# Antibody contacts on a small secreted fungal protein

This site asks a binder to handle two kinds of chemistry side by side: exposed hydrophobic side chains that need covering, and loops whose acids and amides need hydrogen-bond partners once water is displaced. The target is a small secreted protein from leotiomyceta, possibly one domain of it, and the binder is an antibody Fv.

Target sequence: MRHFALIVLPSFIALAQAALPKANEYKSGDCSGDINFPHHSDTLTDVTMDDTSHSVFLAGGEWAGFSQKGSEGCSGDLLGTMKGGCNNLDTDQEQRVACVKFNAFSG

Starting design: VH: QVQLVQSGAEVKKPGSSVKVSCKASGGTSTSKIIHWVRQAPGQGLEWIGRINMYKGRANYNQKFKGRATITADKSTSTAYMELSSLRSEDTAVYYCARPNGSSLGALGYWGQGTLVTVSS VL: QIQLTQSPSSLSASVGDRVTITCSASSSNNFIYWYQQKPGKAPKAWIYYASKLESGVPSRFSGSGSGTDYTLTISSLQPEDFATYYCQQILDLPQTFGGGTKVEIK

Structure prediction before any mutation:
């Protein structure tokens, strides 16, 4: 599924429009094809990666990768800062990225 | 229940090398990472680097570039930190530590420390 | 590399006092962690991710902050809280520690 409303980053900017946190999952390793699971909102913090996802497109700020997931979000090893845009969940870090955490107050 | 047991204290001459071991045992850990941290007498904590015990890939503080080598032997659950070209300012307690998997990367398990004294 | 500046470097306080220790990062970093260390012992993880207490840490301890400015607070200082406290940032490599704050009881 590739249904990005062209304004999922909406114009609620009575203030200033900022890119909302985005963590769209894909079954491919390169963010190609249909979105497996969409995540795009101003309330994102921890986003667990489905076991069938092999890449994630990250936007809206800084994200940290974790090696494990649980009922309360990210766990295991902190793998490091994720890059903006497409990340391969299996190969880009020292371990598979099972969870990404938005760093809401990063500079 | 997780334990990190380090090799014993060492006295070294300037210009030599030291290799400290850290054996992990007990419990099932969700972390695959061992960190090395040192503390000179009366001083603060200094991060040296970390290693993935299973893939063997290490990250280093650039301050120790070319002098520190961190390795692992997963068959014995043992990490090693070797520091070469020792100077008197390398006198410190050297700790290994492992993240607690439920604490978002906090170093929850620490070895007892290994005092390395560098003197002529 | 992110520099962490702790303040004060040492303090003396009485049992029952409220104690506040600060940690300022040279750039924004929400991955600020706190350790307690007693003389002759390895550090103990104390507060993780700015505000979350490790298991077994007494509820008189709290952490707060965001962006560049973080605090560790002891609401009513006890004799066993005599220690040096270190902040750490863990997201950016190299990981770095603050210089420590030594808490002494008057």
């Amino acid at each position: 599924m590739r249904h990005f409303a062209l304004i999922v980053l909406p114009s609620f900017i009575a203030l200033a429009q900022a890119a909302l946190p985005k963590a769209n999952e894909y079954k491919s390793g390169d963010c190609s094809g249909d979105i497996n699971f969409p995540h795009h909102s101003d309330t994102l913090t921890d986003v667990t990666m489905d076991d069938t996802s092999h890449s994630v497109f990250l936007a809206g700020g800084e994200w940290a990768g974790f090696s494990q997931k649980g009922s309360e979000g990210c766990s295991g090893d902190l793998l490091g800062t994720m890059k903006g845009g497409c990340n391969n969940l299996d190969t880009d870090q020292e371990q598979r990225v099972a969870c990404v955490k938005f760093n809401a107050f990063s500079g | 229940q997780v334990q990190l047991v380090q090799s014993g204290a060492e006295v070294k001459k300037p210009g030599s090398s030291v290799k400290v071991s850290c054996k992990a045992s007990g419990g099932t850990s969700t972390s695959k990472i061992i960190h090395w941290v040192r503390q000179a007498p009366g001083q603060g904590l200094e991060w040296i680097g970390r290693i993935n015990m299973y893939k063997g890939r290490a990250n280093y503080n650039q301050k120790f570039k070319g002098r520190a080598t961190i390795t692992a032997d997963k068959s014995t659950s043992t990490a090693y930190m070797e520091l070469s070209s020792l100077r008197s300012e390398d006198t410190a307690v050297y700790y290994c530590a492992r993240p607690n998997g439920s604490s978002l990367g906090a170093l929850g398990y620490w070895g007892q420390g290994t005092l390395v004294t560098v003197s002529s | 590399q992110i520099q962490l500046t702790q303040s004060p470097s040492s303090l003396s306080a009485s049992v029952g006092d409220r104690v506040t220790i600060t940690c300022s990062a040279s750039s924004s970093n929400n991955f600020i962690y706190w350790y307690q260390q007693k003389p002759g012992k390895a550090p103990k993880a104390w507060i993780y991710y700015a505000s979350k207490l490790e298991s077994g840490v007494p509820s008189r301890f709290s952490g707060s902050g965001s962006g560049t400015d973080y605090t560790l607070t002891i609401s009513s200082l006890q004799p066993e809280d005599f220690a040096t406290y270190y902040c750490q940032q863990i997201l950016d490599l190299p990981q770095t520690f603050g210089g420590g704050t030594k808490v002494e009881i008057k």

Nothing here is measured: the structures and all effects on binding come from a model. Each round alters the best design so far and is compared with it. Numbering is sequential along each chain and follows no antibody scheme.

## The heavy chain's third loop and its neighbours

Round 1 makes heavy-chain K32S + G101P. Lys32 packs against target Gln95 and hydrogen-bonds through its backbone to target Asp77, while Gly101 shares a backbone hydrogen bond with target Gly76. The pair is predicted to diminish binding sharply. The model finds no reliable pose, and the two effects cannot be separated here.

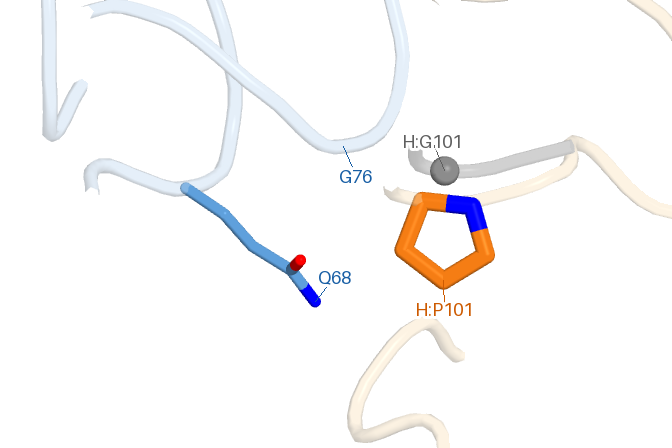
Heavy-chain G101P near target Gln68 and Gly76, with the old side chain gray, the new one orange and target residues blue. These views use one predicted model apiece and draw its polar contacts as dashes; the description keeps to bonds found in a majority of the models.

Round 2 tries heavy-chain L104W + light-chain N30Y. Leu104 rests on target Phe66, Cys74 and Lys101, and Asn30 packs against and hydrogen-bonds to target Asn103. By the model, this variant is far less likely to bind. Its placement is uncertain; either larger ring might crowd the interface.

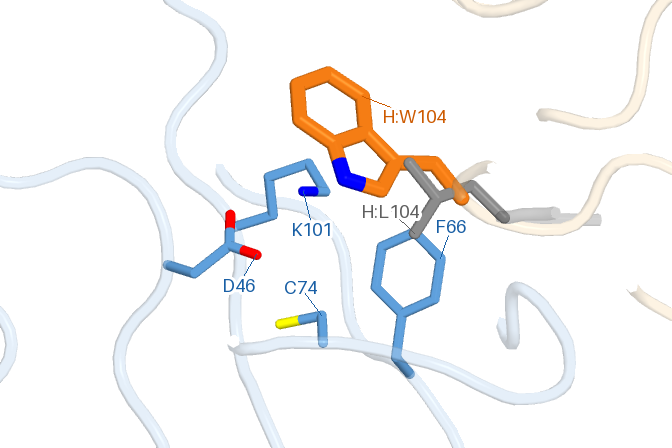
Heavy-chain L104W beside target Phe66, Cys74 and Lys101.

In round 3, heavy-chain L104I + light-chain F31T changes that same leucine and a phenylalanine covering target Ala64, Phe66, Leu78 and Asn103. This is expected to hurt badly, and no dependable complex emerges. Both replacements branch close to the backbone and may cover target Phe66 poorly.

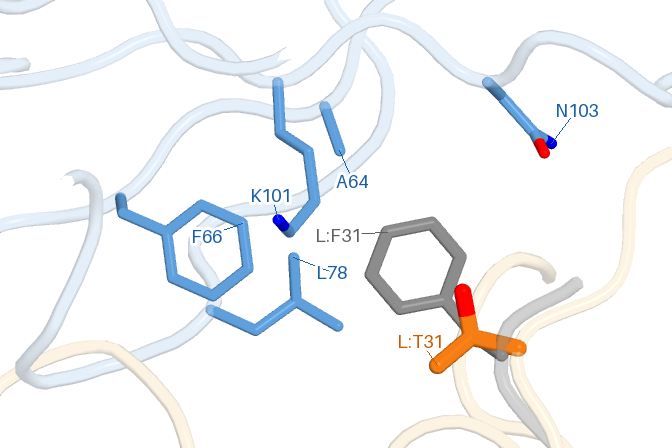
Light-chain F31T, overlaid on the earlier design's pose, with target Ala64, Phe66, Leu78 and Asn103.

Round 4 makes heavy-chain L104W alone, at the contact with target Phe66, Cys74 and Lys101. It is predicted to destabilize the complex severely, again leaving the pose unresolved. Tryptophan is probably too bulky here and could by itself account for round 2.

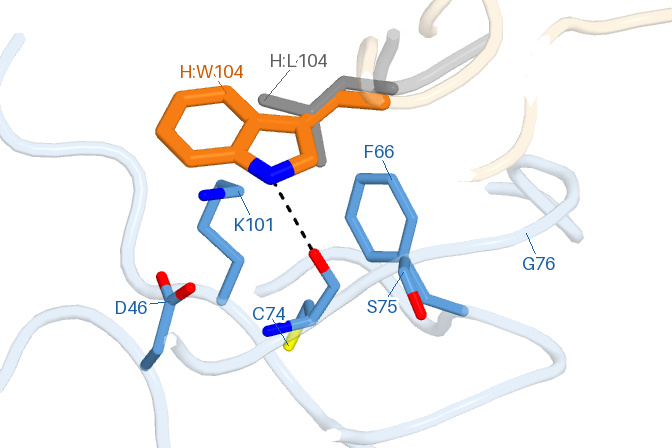
Heavy-chain L104W among target Phe66, Cys74, Gly76 and Lys101.

## Around target Glu94 and Gly76

Round 5 combines heavy-chain R57K + light-chain A50V. Arg57 forms a salt bridge with target Glu94, whereas Ala50 has no lasting contact. The pair is predicted to be harmless, with no gain, and is not kept. Lys57 only grazes Glu94 and Val50 finds no partner, which suggests that this salt bridge is dispensable.

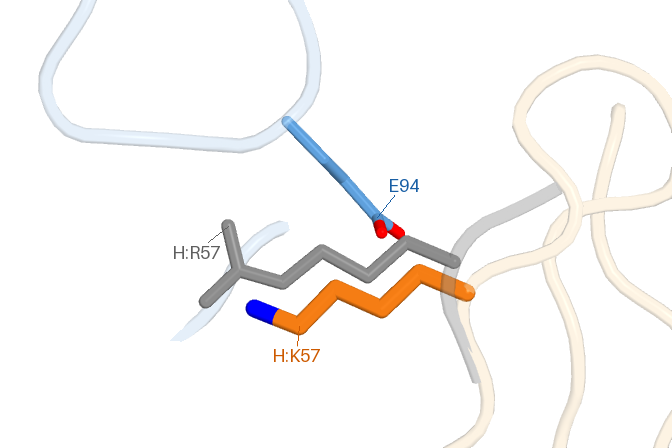
Heavy-chain R57K next to target Glu94.

Round 6 makes heavy-chain G101P alone, at the backbone hydrogen bond to target Gly76. It is predicted to boost binding and is carried forward. The bond persists with no added contact, so the gain may come from proline stiffening the loop in a suitable shape. This points to heavy-chain K32S, alone or in combination, as the problem in round 1.

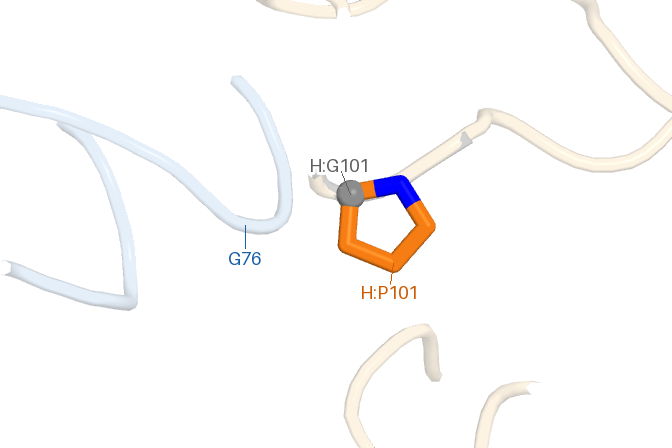
Heavy-chain G101P beside target Gly76.

Round 7 introduces heavy-chain I33Y + R57K, where Ile33 lies against target Asp77 and Arg57 pairs with target Glu94. The substitutions are predicted to stabilize the complex, and both join the best design so far. Tyr33 retains the Asp77 contact and adds packing and a hydrogen bond to Glu94, while Lys57 touches Glu94 without a salt bridge. Tyrosine's reach and hydroxyl offer a plausible explanation, though I33Y is not tested alone.

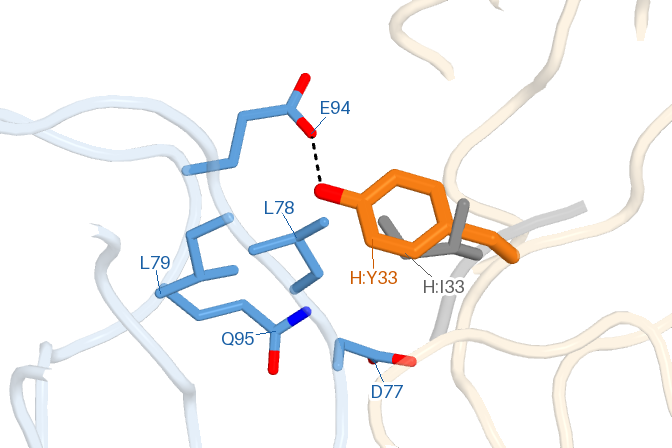
Heavy-chain I33Y with target Asp77, Leu79, Glu94 and Gln95.

## Target Asn103 and the hydrophobic patch

Round 8 tests heavy-chain P101T + light-chain N30D. Pro101 bonds to the backbone of target Gly76, and Asn30 packs against and hydrogen-bonds to target Asn103. The pair is predicted to be harmful. Thr101 keeps its bond, and Asp30 gains contacts with target Ala104 and Phe105 while losing a bond to the Asn103 backbone. Lost loop rigidity or the cost of burying a charge may outweigh the additions.

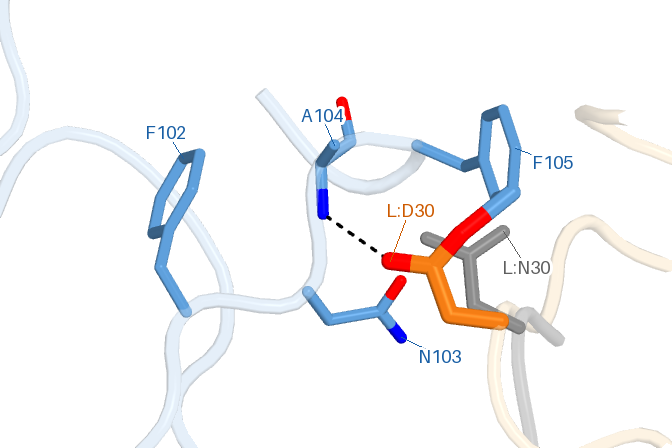
Light-chain N30D near target Asn103, Ala104 and Phe105.

Heavy-chain S31R + light-chain N30Y follows in round 9, replacing hydrogen-bond partners of target Asp77 and Asn103, respectively. Binding is predicted to diminish greatly. The model cannot settle on a pose, perhaps because these small polar residues leave little room for large replacements.

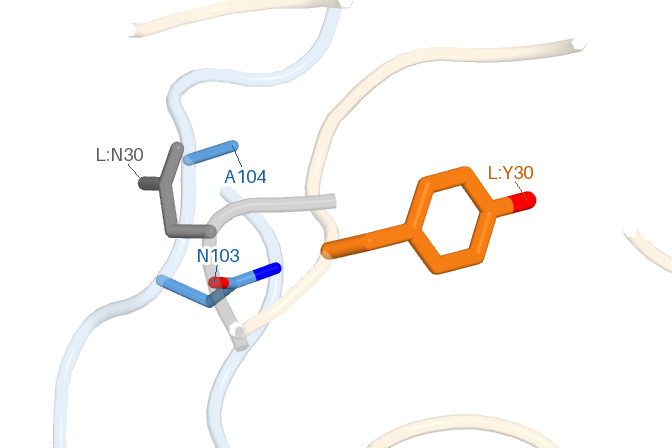
Light-chain N30Y, overlaid on the earlier design's pose, beside target Asn103 and Ala104.

Round 10 makes light-chain Y49A + L91Y. Tyr49 leans on target Lys101, and Leu91 sits against target Ala64, Leu78 and Gly80. The variant is much less likely to bind, by the model, and has no trustworthy pose. Removing one ring may leave a gap, while adding the other may cause crowding.

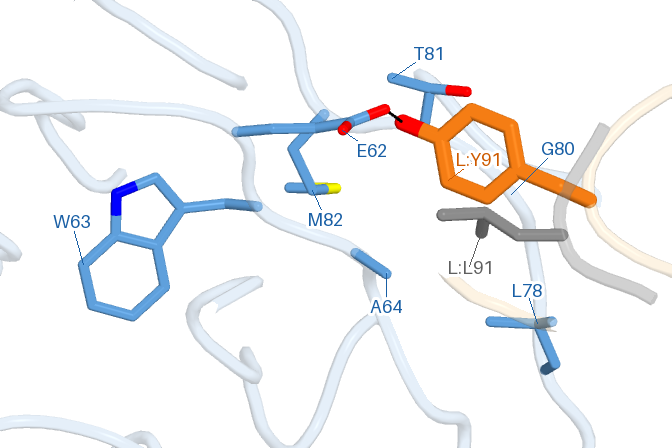
Light-chain L91Y among target Ala64, Leu78, Gly80 and Thr81.

Round 11 uses heavy-chain L104Y + light-chain F31L, altering two residues that both touch target Phe66. The exchange is expected to hurt severely. No clear binding arrangement results, suggesting that the aromatic and aliphatic side chains over this patch cannot simply trade places.

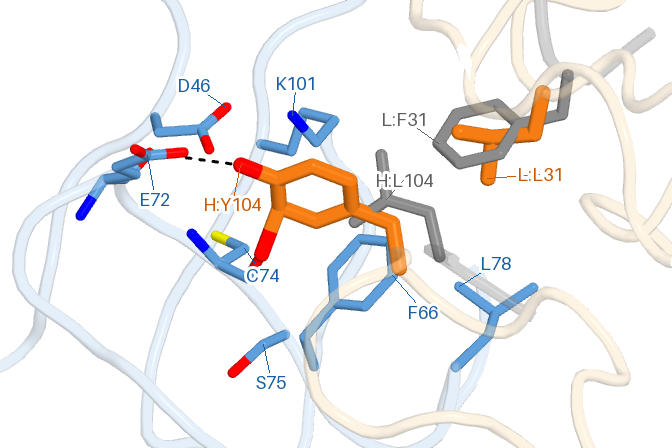
Heavy-chain L104Y + light-chain F31L around target Phe66, Leu78 and Lys101.

## The flanks at target Glu94 and Phe105

Round 12 tries heavy-chain S31R + N52R. Ser31 hydrogen-bonds to target Asp77, and Asn52 brushes target Glu94 and Gln95. The pair is predicted to be very harmful. Arg52 gains a salt bridge to target Asp92 and the Arg31 backbone bonds to target Gln95, but heavy-chain Lys32 loses its contacts and heavy-chain Tyr33 its bond to Glu94. The long arginines appear to disrupt the polar network despite their complementary charge.

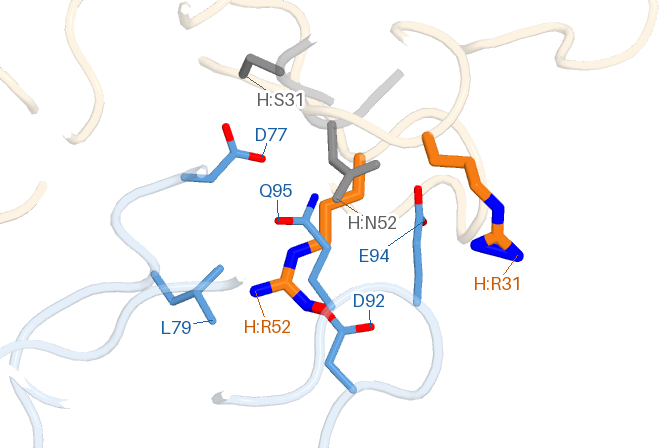
Heavy-chain S31R + N52R with target Asp77, Asp92, Glu94 and Gln95.

In round 13, light-chain A50V + Q95A replaces two residues with no persistent target contact. This is predicted to be helpful, and both substitutions are kept. Val50 now packs against target Phe105, while Ala95 still has no steady partner. Heavy-chain Tyr33 also gains a bond to target Gln95, although a few other contacts lapse. Added hydrophobic contact may contribute, but Val50 makes none in round 5, so an indirect effect of Ala95 or of the earlier substitutions is also possible.

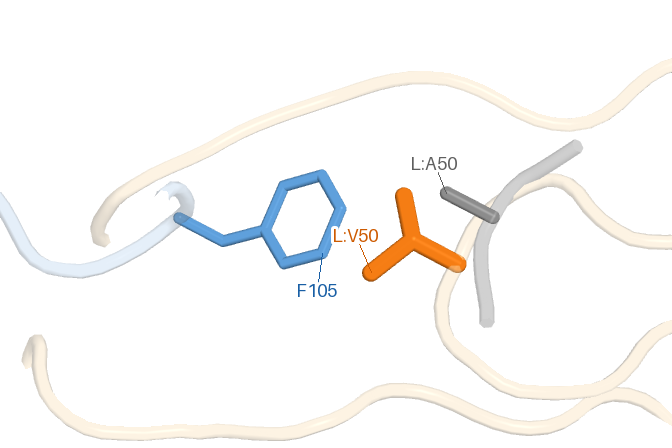
Light-chain A50V beside target Phe105.

Round 14 pairs heavy-chain N52L + light-chain N30H. Asn52 now packs against and hydrogen-bonds to target Glu94, and the Asn30 backbone bonds to target Asn103. The change is predicted to destabilize the complex greatly. Leu52 only skims target Asp92 and Gln95, His30 touches Asn103 without the bond, and heavy-chain Tyr33 loses its hold on Glu94 and Gln95. Leucine's inability to hydrogen-bond through its side chain may be responsible, though histidine could share the blame.

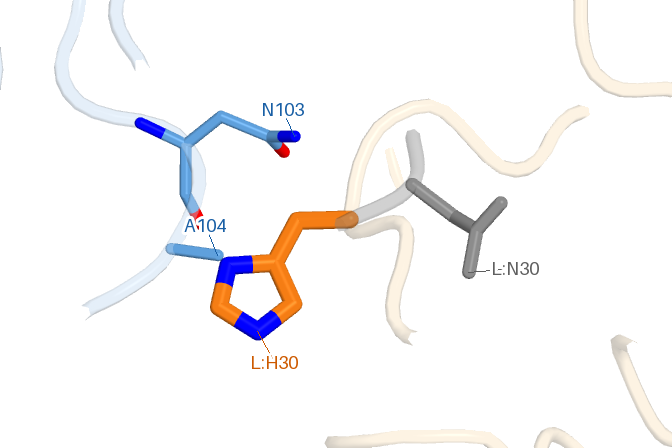
Light-chain N30H near target Asn103 and Ala104, with the old binder overlaid on the new pose.

## Light-chain loops beside target Thr81

Round 15 makes the single substitution light-chain L91N, where leucine covers target Leu78 and Gly80. By the model, the variant is far less likely to bind. Asn91 keeps both contacts and adds hydrogen bonds to target Thr81, but light-chain Asn29 loses its bonds to target Thr81 and Asn103. A polar group here probably covers the hydrophobic surface less well and may compete with its neighbour.

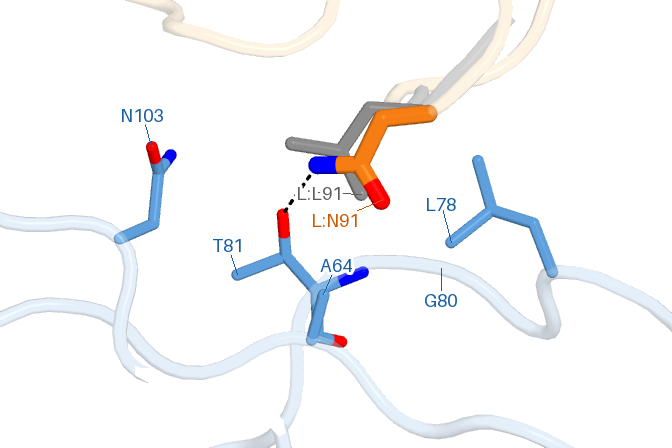
Light-chain L91N with target Leu78, Gly80 and Thr81.

Round 16 tests light-chain N29I + N30D. Asn29 touches target Glu62 and bonds to target Thr81 and Asn103, and the Asn30 backbone also bonds to Asn103. The pair is predicted to diminish binding steeply, with no convincing pose. Isoleucine cannot reproduce an amide's hydrogen bonds, and aspartate may be unwelcome near an acidic surface.

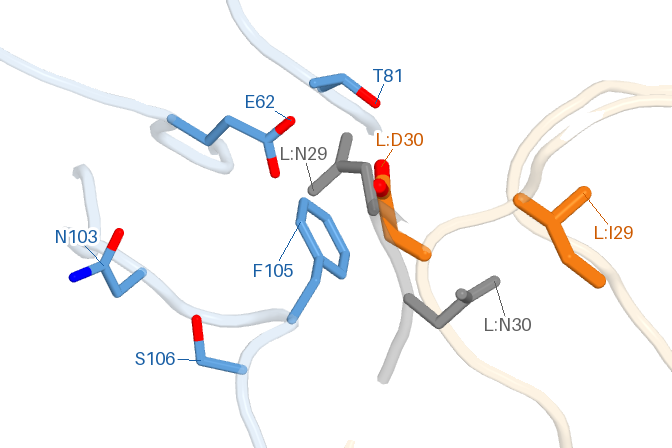
Light-chain N29I + N30D near target Glu62, Thr81 and Asn103.

Round 17 makes heavy-chain K57R + light-chain L91E. Lys57 by now makes only glancing contact with target Glu94, while Leu91 lies on target Leu78 and Gly80. This is expected to hurt a great deal. Glu91 bonds to target Thr81 but leaves Leu78, and Arg57 packs against Glu94 as heavy-chain Tyr33 and Asn52 lose their bonds to it. Poorer hydrophobic cover would agree with round 15, although either change could contribute.

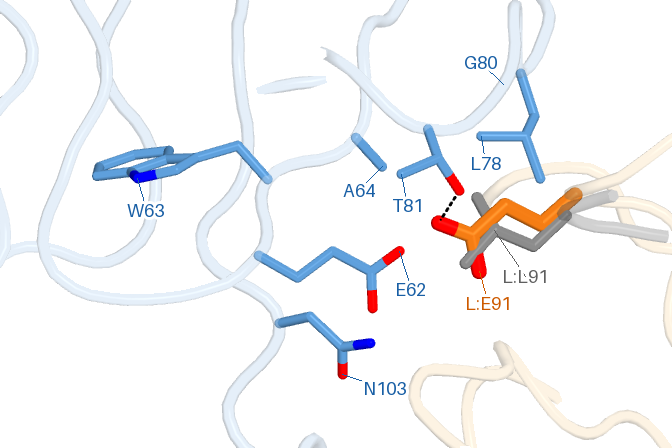
Light-chain L91E among target Glu62, Leu78, Gly80 and Thr81.

## The whole interface

The best design overall comes from round 13 and carries heavy-chain I33Y + R57K + G101P and light-chain A50V + Q95A. By the model, it is far more likely to bind than the starting design, and its interface is predicted with confidence.

Final design: VH: QVQLVQSGAEVKKPGSSVKVSCKASGGTSTSKYIHWVRQAPGQGLEWIGRINMYKGKANYNQKFKGRATITADKSTSTAYMELSSLRSEDTAVYYCARPNPSSLGALGYWGQGTLVTVSS VL: QIQLTQSPSSLSASVGDRVTITCSASSSNNFIYWYQQKPGKAPKAWIYYVSKLESGVPSRFSGSGSGTDYTLTISSLQPEDFATYYCQQILDLPATFGGGTKVEIK

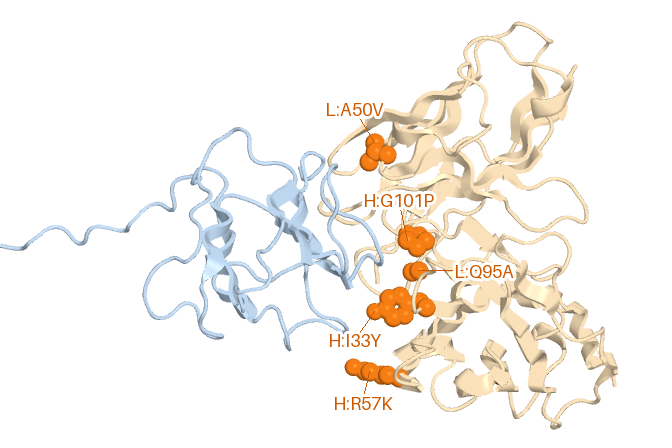
The whole final complex, with the target pale blue, the binder pale orange and side chains that differ from the start shown as orange spheres.

Over the target's hydrophobic patch at Ala64, Phe66 and Leu78, the predictions favor closely fitted nonpolar side chains: heavy-chain Leu104 and light-chain Phe31 and Leu91. Nearby, light-chain Tyr49 and Val50 cover target Phe105. Proline is preferred at heavy-chain position 101, where the backbone meets target Gly76.

Around the patch, the predictions favor a connected set of hydrogen bonds. Heavy-chain Ser31 and Lys32 engage target Asp77, and heavy-chain Tyr33, Asn52 and Lys55 surround target Glu94 with a hydroxyl, an amide and a positive charge. Small neutral amides at light-chain positions 29 and 30 suit the surface by target Thr81 and Asn103.

The clearest things to avoid are tryptophan at heavy-chain position 104 and a polar residue such as asparagine at light-chain position 91. Paired substitutions also argue, less directly, against shortening heavy-chain Lys32, placing arginine at heavy-chain positions 31 or 52, and replacing light-chain Asn30 or Phe31. A new hydrogen bond or salt bridge is not expected to help when it displaces those already in place.